The surface this binder covered, on a HEAT repeat domain-containing protein from Streptomyces, was a stretch of helices and adjoining loops rich in glutamate and aspartate, with a tyrosine, a valine and an alanine offering some less polar ground. Every structure and every effect on binding described here was a computational prediction, and none was measured.

The target sequence: MTALDLVRIEAGLHDWAAIECGCSWGPNRYSAEHIPLELIRLLEGDPEELGTGWVENHARIQSNLMDPAVATASLALAALAGRPPVGVRQDLLYILGVLSAGEQEDIAGACLDVARQGVWLYYEELAAFETVGASAEAYELLAGMDEQAERLAAYHRVYRDRLPHDLR

The starting design, a 73-residue minibinder: DEEEERIRKLESAIPNLFEVVGEMKRRRRRKGRLSKAEILELRYKARKILGRLKYEEDKAIIRNLKQQRLRED

The predicted pose of the binder on its target:
Amino acid sequence: MTALDLVRIEAGLHDWAAIECGCSWGPNRYSAEHIPLELIRLLEGDPEELGTGWVENHARIQSNLMDPAVATASLALAALAGRPPVGVRQDLLYILGVLSAGEQEDIAGACLDVARQGVWLYYEELAAFETVGASAEAYELLAGMDEQAERLAAYHRVYRDRLPHDLR
Amino acid sequence: DEEEERIRKLESAIPNLFEVVGEMKRRRRRKGRLSKAEILELRYKARKILGRLKYEEDKAIIRNLKQQRLRED
């Protein structure tokens, strides 16, 4: 699977061992190394859906972004670029969105900058419209990028009837 | 059989959707307003439930068409 290959390469570009995971508690300090390992394990299963458990309580806790957040966004983008199944893409697009919208504005901004590197993947989701869910998540992500406003409006005019009511 | 299984999946999906809507209302009452991340989370959860429901519906339709074709041959 191309997504797995890209994720393995991207995982090697970050020093996960030097990043404290959000799942650390009391005297128990855990590195973020389990984040890429869990994503790899999930993708090796050739899944139809990814879920968010590899991110929740690790890179984010509710609306709070933890130290691994930016590296995790890079990992999610690498997976998305590998064109995994649409259910996996929906989950990855959501993850990029919530990492870009968290309470820690500097971390959220850095995650959004990562997400900006993939804008054509998101426009492709809108145009291909494989499912309402994946297209909606792609739209949400683009809507958070001020510099995309004019282009997104053009895509919205063409594809608005395909989107959920709340995004029309 | 497959029809019975489809009915069971629909029956489980409806309460799950109500749970997502209910959580949205509870958070809104507590805070007066949902954060952007909370809105994204709740929309994502609802879309997953609706998407799974649509997937099961499409699967059943495809099987029925295949069964009708075999019977007519």
């Amino acid at each position: 699977m191309t997504a797995l290959d890209l994720v393995r390469i991207e995982a090697g570009l970050h020093d996960w061992a030097a990043i404290e995971c959000g799942c650390s508690w009391g005297p128990n300090r855990y590195s973020a190394e389990h984040i890429p390992l869990e994503l790899i394990r999930l993708l090796e299963g050739d899944p139809e859906e990814l879920g968010t458990g590899w991110v929740e309580n690790h890179a984010r806790i509710q609306s709070n972004l933890m130290d691994p957040a930016v590296a995790t966004a890079s990992l999610a983008l690498a997976a998305l670029a590998g064109r995994p199944p649409v259910g996996v893409r929906q989950d990855l697009l959501y993850i990029l969105g919530v990492l870009s919208a968290g309470e820690q504005e500097d971390i959220a901004g850095a995650c959004l900058d990562v997400a900006r590197q993939g804008v054509w993947l998101y426009y492709e989701e809108l145009a291909a419209f494989e499912t309402v869910g994946a297209s909606a998540e792609a739209y949400e992500l683009l809507a958070g990028m001020d510099e995309q406003a004019e282009r997104l409006a053009a895509y919205h005019r063409v594809y608005r009837d395909r989107l959920p009511h709340d995004l029309r | 059989d497959e029809e019975e299984e489809r009915i069971r999946k629909l029956e489980s999906a409806i309460p799950n959707l109500f749970e997502v809507v209910g959580e949205m209302k509870r958070r809104r009452r507590r805070k007066g307003r949902l954060s952007k991340a909370e809105i994204l989370e709740l929309r994502y959860k609802a879309r997953k439930i609706l998407g799974r429901l649509k997937y099961e519906e499409d699967k059943a339709i495809i099987r029925n068409l295949k069964q009708q074709r075999l019977r007519e041959d």

The binder began with its second helix laid across that surface. Each trial mutated the working design, meaning the best one so far, and was judged against it.

The first trial combined Arg43→Lys and Tyr44→Lys in that helix. Binder Arg43 had formed salt bridges with target Glu140 and Asp166, while Tyr44 had rested against target Thr52, Asp91, Tyr94 and Glu137 and hydrogen-bonded to Asp91. Incorporating both mutations was predicted to reduce affinity sharply, and they were dropped. No reliable bound arrangement emerged. Losing a broad aromatic ring could have been costly, but this trial alone could not separate the two changes.

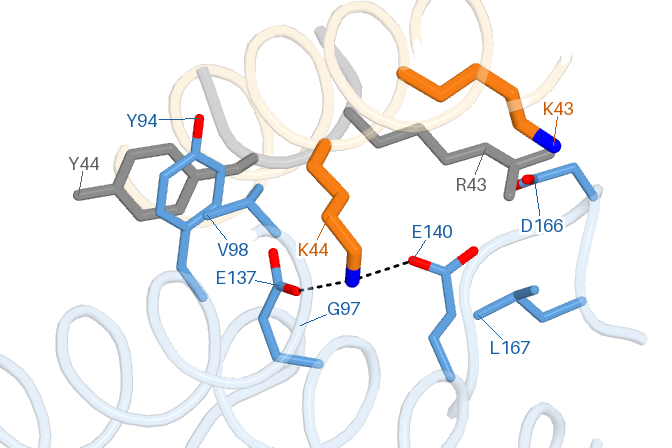
Binder Arg43→Lys and Tyr44→Lys, with old side chains in gray, new ones in orange, and target residues including Tyr94, Glu137, Glu140 and Asp166 in blue. In every panel, a dashed line is a polar contact in that particular model; the description keeps to bonds found in a majority of the models.

The second trial made Arg43→Asn, replacing the same partner of target Glu140 and Asp166. The variant's predicted engagement with the target faded badly, so the starting design stayed. Its contacts could not be assigned with confidence. Asparagine is short and neutral, and it probably lacked both the reach and the charge to pair with those carboxylates.

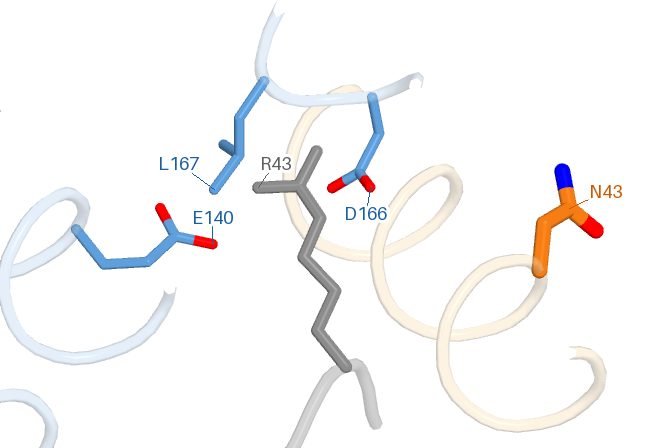
Arg43→Asn, laid onto the earlier design's pose beside target Glu140, Asp166 and Leu167.

Next came Glu41→Leu, where the binder's glutamate had leaned on target Tyr94. Computed affinity after this mutation stood far below that of the working design, and it was discarded. The model found no convincing placement for the variant. Leucine can ordinarily pack well on an aromatic ring, so I suspect the glutamate's charge or polarity mattered beyond that contact.

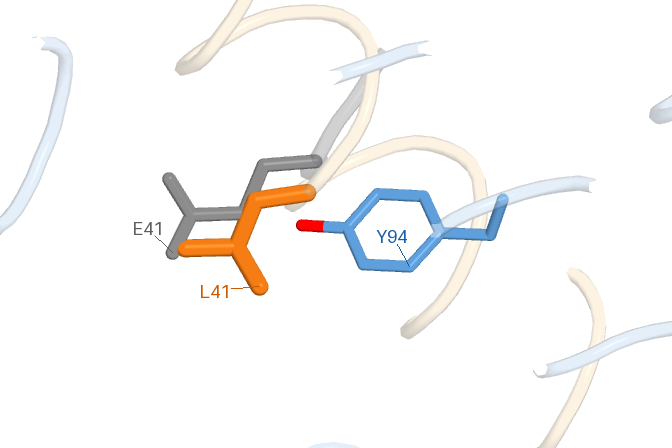
Glu41→Leu, superimposed on the earlier pose next to target Tyr94.

The fourth trial was Arg47→Leu. Binder Arg47 had lain against target Ala136 and formed salt bridges with Glu137, Glu140 and Asp166. The variant's modelled affinity came out much lower than the working design's, so arginine remained. There was no dependable complex to inspect, but putting a hydrocarbon among those acids would presumably have left their charges uncompensated.

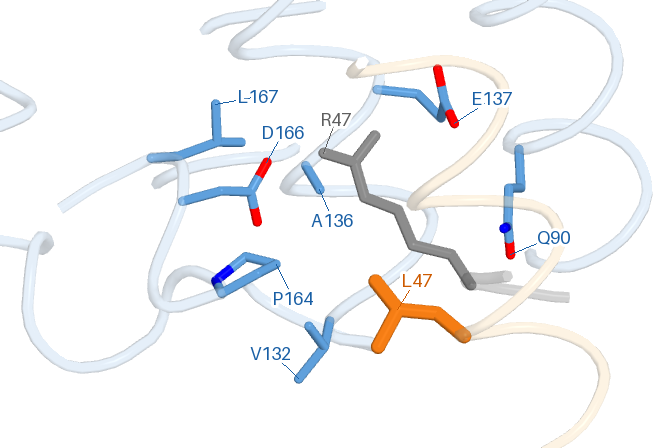
Arg47→Leu, overlaid on the earlier pose among target residues including Ala136, Glu137 and Asp166.

The fifth trial, Arg47→Trp, put a large aromatic residue in place of the same arginine at the acidic cluster. Here the mutation lowered predicted binding steeply and was rejected. Again the binder had no well-defined position. With both leucine and tryptophan faring poorly, the likely requirement was a positive charge on a long side chain, which bulk could not replace.

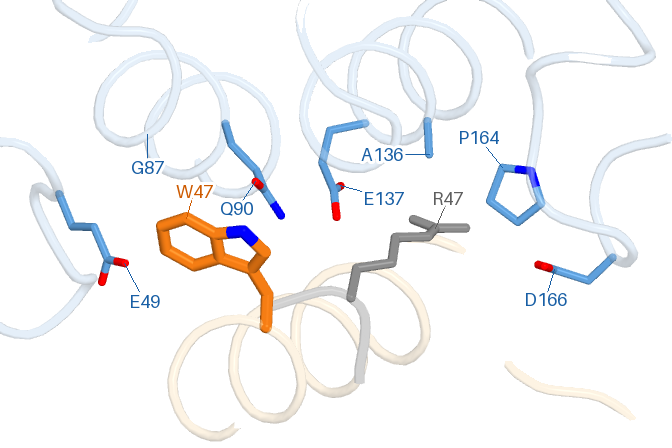
Arg47→Trp, placed on the earlier pose with target residues including Gln90, Ala136, Glu137 and Asp166.

The sixth trial made Arg43→Lys alone, at the position bridging target Glu140 and Asp166. Incorporating it was predicted to boost affinity, and this became the working design. Lysine kept both salt bridges, supporting the idea that charge was what asparagine had lacked, although the contacts did not explain its advantage over arginine. The result also pointed to Tyr44→Lys, alone or in combination, as the trouble in the first trial.

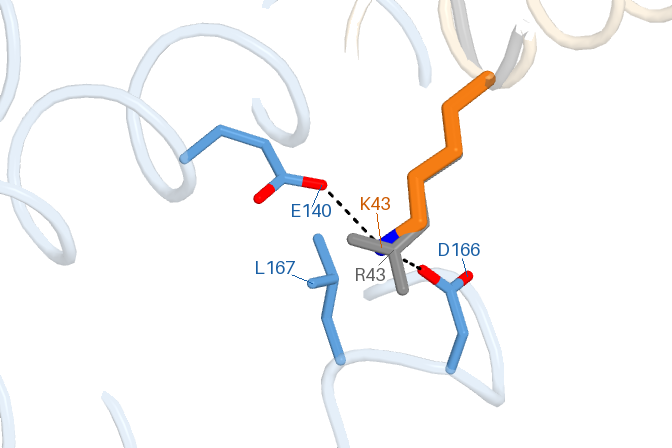
Arg43→Lys beside target Glu140, Asp166 and Leu167.

The seventh trial paired Leu40→Val with Arg52→Lys. Binder Leu40 had nestled against target Val98 and Glu140, and Arg52 had formed a salt bridge with target Glu49. Engagement with the target was expected to weaken greatly, and neither mutation was kept. The bound geometry was uncertain. Each swap preserved the residue's general chemistry while shortening its reach, so either might have opened a gap.

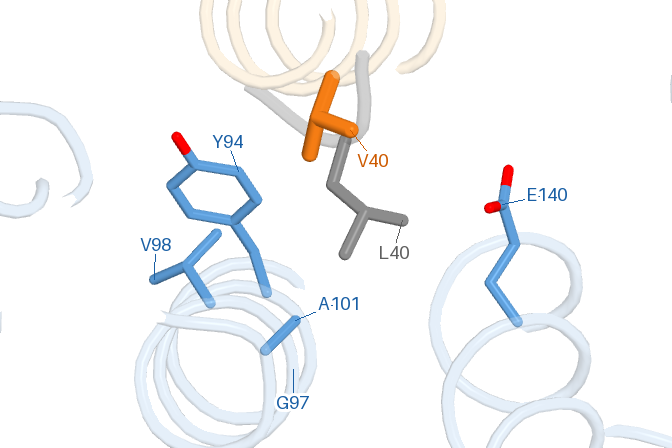
Leu40→Val with target Tyr94, Gly97, Val98, Ala101 and Glu140.

The eighth trial, Gly22→Ala, changed a residue in the binder's first helix that had no persistent contact with the target. Predicted affinity afterward stood about level with that of the working design, which kept its glycine. Alanine made no lasting contact either. It generally favors a helix more than glycine does, but no clear benefit showed here.

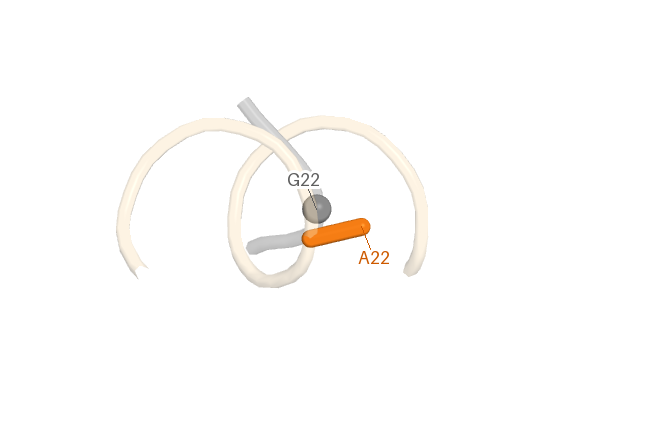
Gly22→Ala in the binder, with no target residue near enough to draw.

The ninth trial, Glu41→Arg, reversed the charge of the binder residue lying against target Tyr94. The variant's computed affinity was far lower than the working design's, and glutamate stayed. No trustworthy docking was obtained. Since neither a hydrophobic nor a basic replacement was tolerated, the acid itself seemed important, perhaps because target Arg60 lay nearby and would repel another arginine.

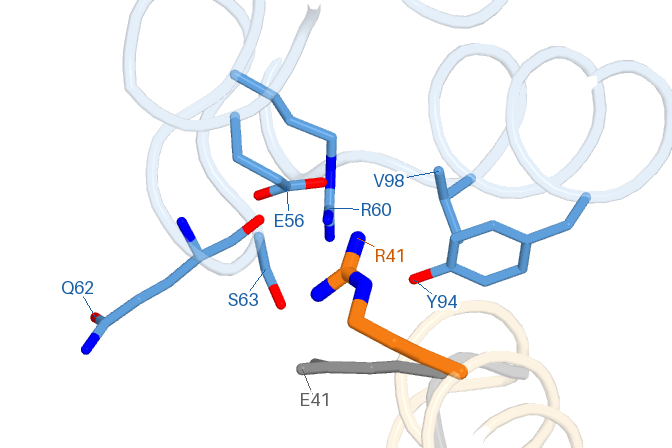
Glu41→Arg, set onto the earlier pose near target residues including Glu56, Arg60 and Tyr94.

The tenth trial combined Phe18→Lys in the binder's first helix with Lys66→Val in its third. Neither original residue had touched the target consistently. Here the pair raised predicted binding, and both were carried forward. The new residues made no regular target contacts either, so the interface offered no explanation. An effect on the binder's own fold was possible, with no way to credit one mutation over the other.

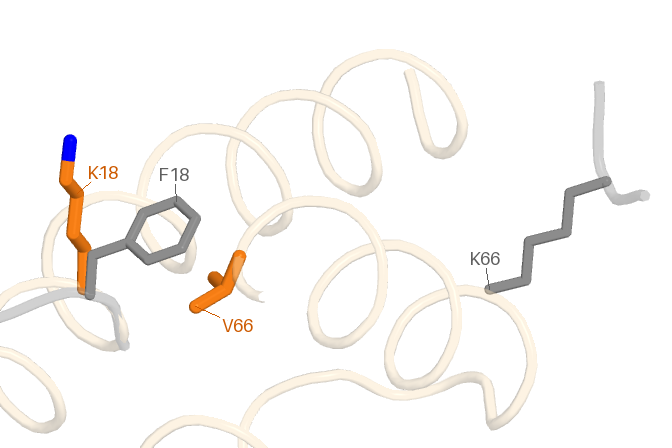
Phe18→Lys and Lys66→Val, with no target residue close enough to show.

The eleventh trial joined Leu17→Ala, in the first helix, to Lys54→Glu, in a binder loop, again at positions without sustained target contact. Incorporating them was predicted to improve affinity, and both entered the working design. Neither replacement took up a stable contact. Altered internal packing or charge balance might have helped indirectly, but the cause and each mutation's share remained unresolved.

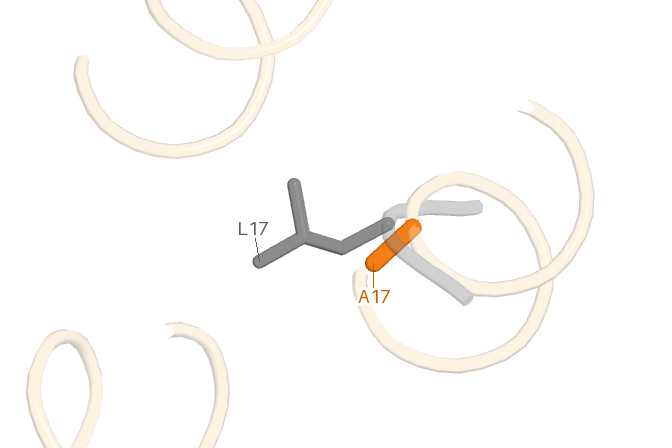
Leu17→Ala, with no target residue within drawing range.

The twelfth trial brought together Ala37→Phe and Tyr44→Leu. Binder Ala37 had sat against target Ala101, and Tyr44 still occupied its site among target Thr52, Asp91, Tyr94 and Glu137. Modelled engagement fell away sharply, and the pair was abandoned. The variant settled into no credible binding mode. Phenylalanine may have crowded a close approach, while leucine could not supply tyrosine's hydrogen bond, and either could have contributed.

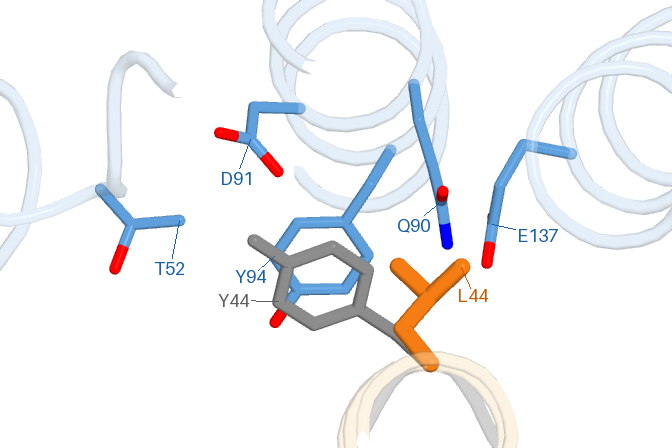
Tyr44→Leu, mapped onto the earlier pose with target Thr52, Gln90, Asp91, Tyr94 and Glu137.

The thirteenth trial was Lys48→His, at a binder lysine that had formed salt bridges with target Glu49 and Asp91. Predicted affinity after the swap stood far below that of the working design, so lysine was retained. Histidine lay against target Gln90, Asp91, Tyr94 and Glu137 and hydrogen-bonded to Asp91 and Glu137, and the whole binder shifted. Binder Glu23 and Arg27 picked up target Gln62, binder Ser35 moved its hydrogen bond from target Ser63 to Glu103, and binder Lys36 and Ala37 came off target Ala101. The shorter, mostly neutral histidine apparently found new partners that could not make up for the lost salt bridges and packing.

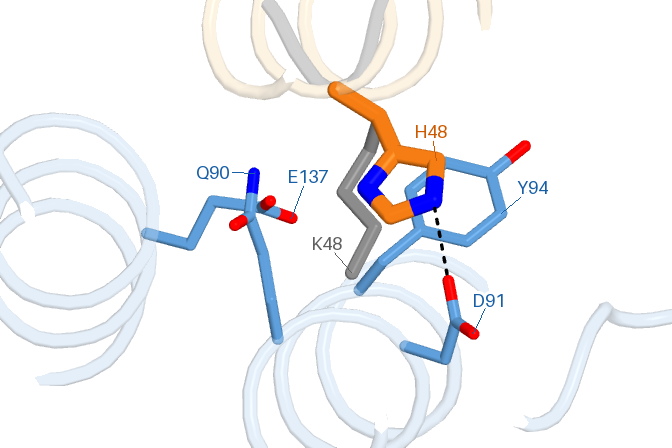
Lys48→His, with the old binder laid onto the new pose beside target Gln90, Asp91, Tyr94 and Glu137.

The fourteenth trial, Glu38→Asp, shortened a second-helix residue that had only grazed target Ser63. The variant's affinity was computed to be higher, and it became the working design. Aspartate also just brushed Ser63, but contacts changed elsewhere. In the binder's first helix, Arg27 now rested on target Gln62, Arg30 hydrogen-bonded to Gln62, and Lys31 hydrogen-bonded to target Ser63, which lost its bond to binder Ser35. The shorter acid may have let that helix approach the target loop.

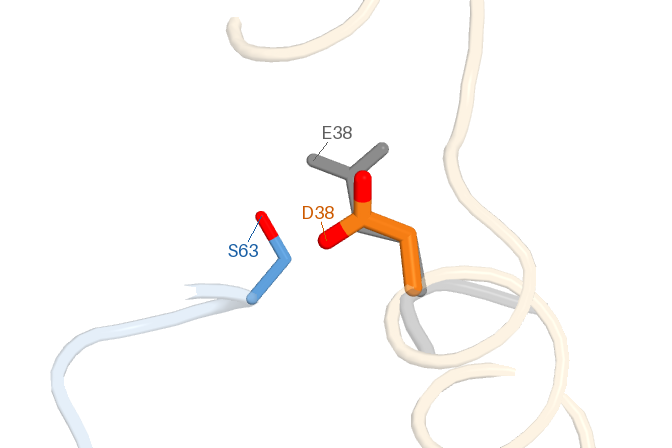
Glu38→Asp next to target Ser63.

The fifteenth trial made Tyr44→Leu by itself, removing the ring that met target Thr52, Tyr94 and Glu137 and hydrogen-bonded to Asp91. Here the mutation lowered predicted binding greatly, and tyrosine stayed. Leucine touched target Gln90, Tyr94 and Glu137 but missed Thr52 and Asp91. Binder Lys48 and Arg52 also lost their salt bridges to target Glu49, and binder Arg47 no longer packed against target Glu140. Tyrosine therefore seemed to help seat the neighboring charges, and its replacement could have accounted for the twelfth trial's drop even without Ala37→Phe.

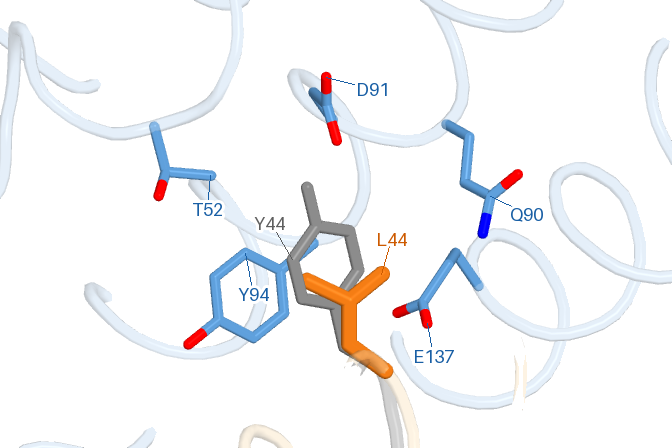
Tyr44→Leu among target Thr52, Gln90, Asp91, Tyr94 and Glu137.

The best design overall came from the fourteenth trial and carried Leu17→Ala, Phe18→Lys, Glu38→Asp, Arg43→Lys, Lys54→Glu and Lys66→Val. It was predicted to bind far better than the start, with a confidently modelled interface.

Its sequence: DEEEERIRKLESAIPNAKEVVGEMKRRRRRKGRLSKADILELKYKARKILGRLEYEEDKAIIRNLVQQRLRED

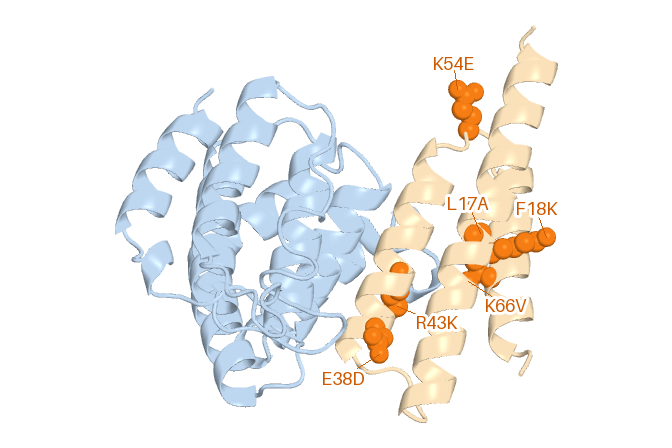
The whole final complex, with the target in pale blue, the binder in pale orange, and side chains that differ from the start as orange spheres.

What the predictions favored against this target was a helix presenting long, positively charged side chains around a tyrosine. Binder Lys43 and Arg47 paired with target Glu140 and Asp166, with Arg47 also reaching Glu137. Binder Lys48 and Arg52 paired with target Glu49, with Lys48 also reaching Asp91. Between those groups, Tyr44 supplied aromatic packing and a hydrogen bond to target Asp91. Binder position 41 favored glutamate, which in the final model lay on target Tyr94 and formed a salt bridge with Arg60. Binder Lys36, Ala37 and Leu40 covered the patch around target Val98 and Ala101, though none was tested alone, and the short acid at 38 came with added first-helix contacts to target Gln62 and Ser63.

The predictions argued against neutral or mostly neutral replacements at binder positions 43, 47 and 48, a hydrophobic or basic residue at 41, and giving up the tyrosine at 44. They favored keeping that pattern intact, with further gains sought through charge-preserving swaps like those at 38 and 43 and through changes away from the interface.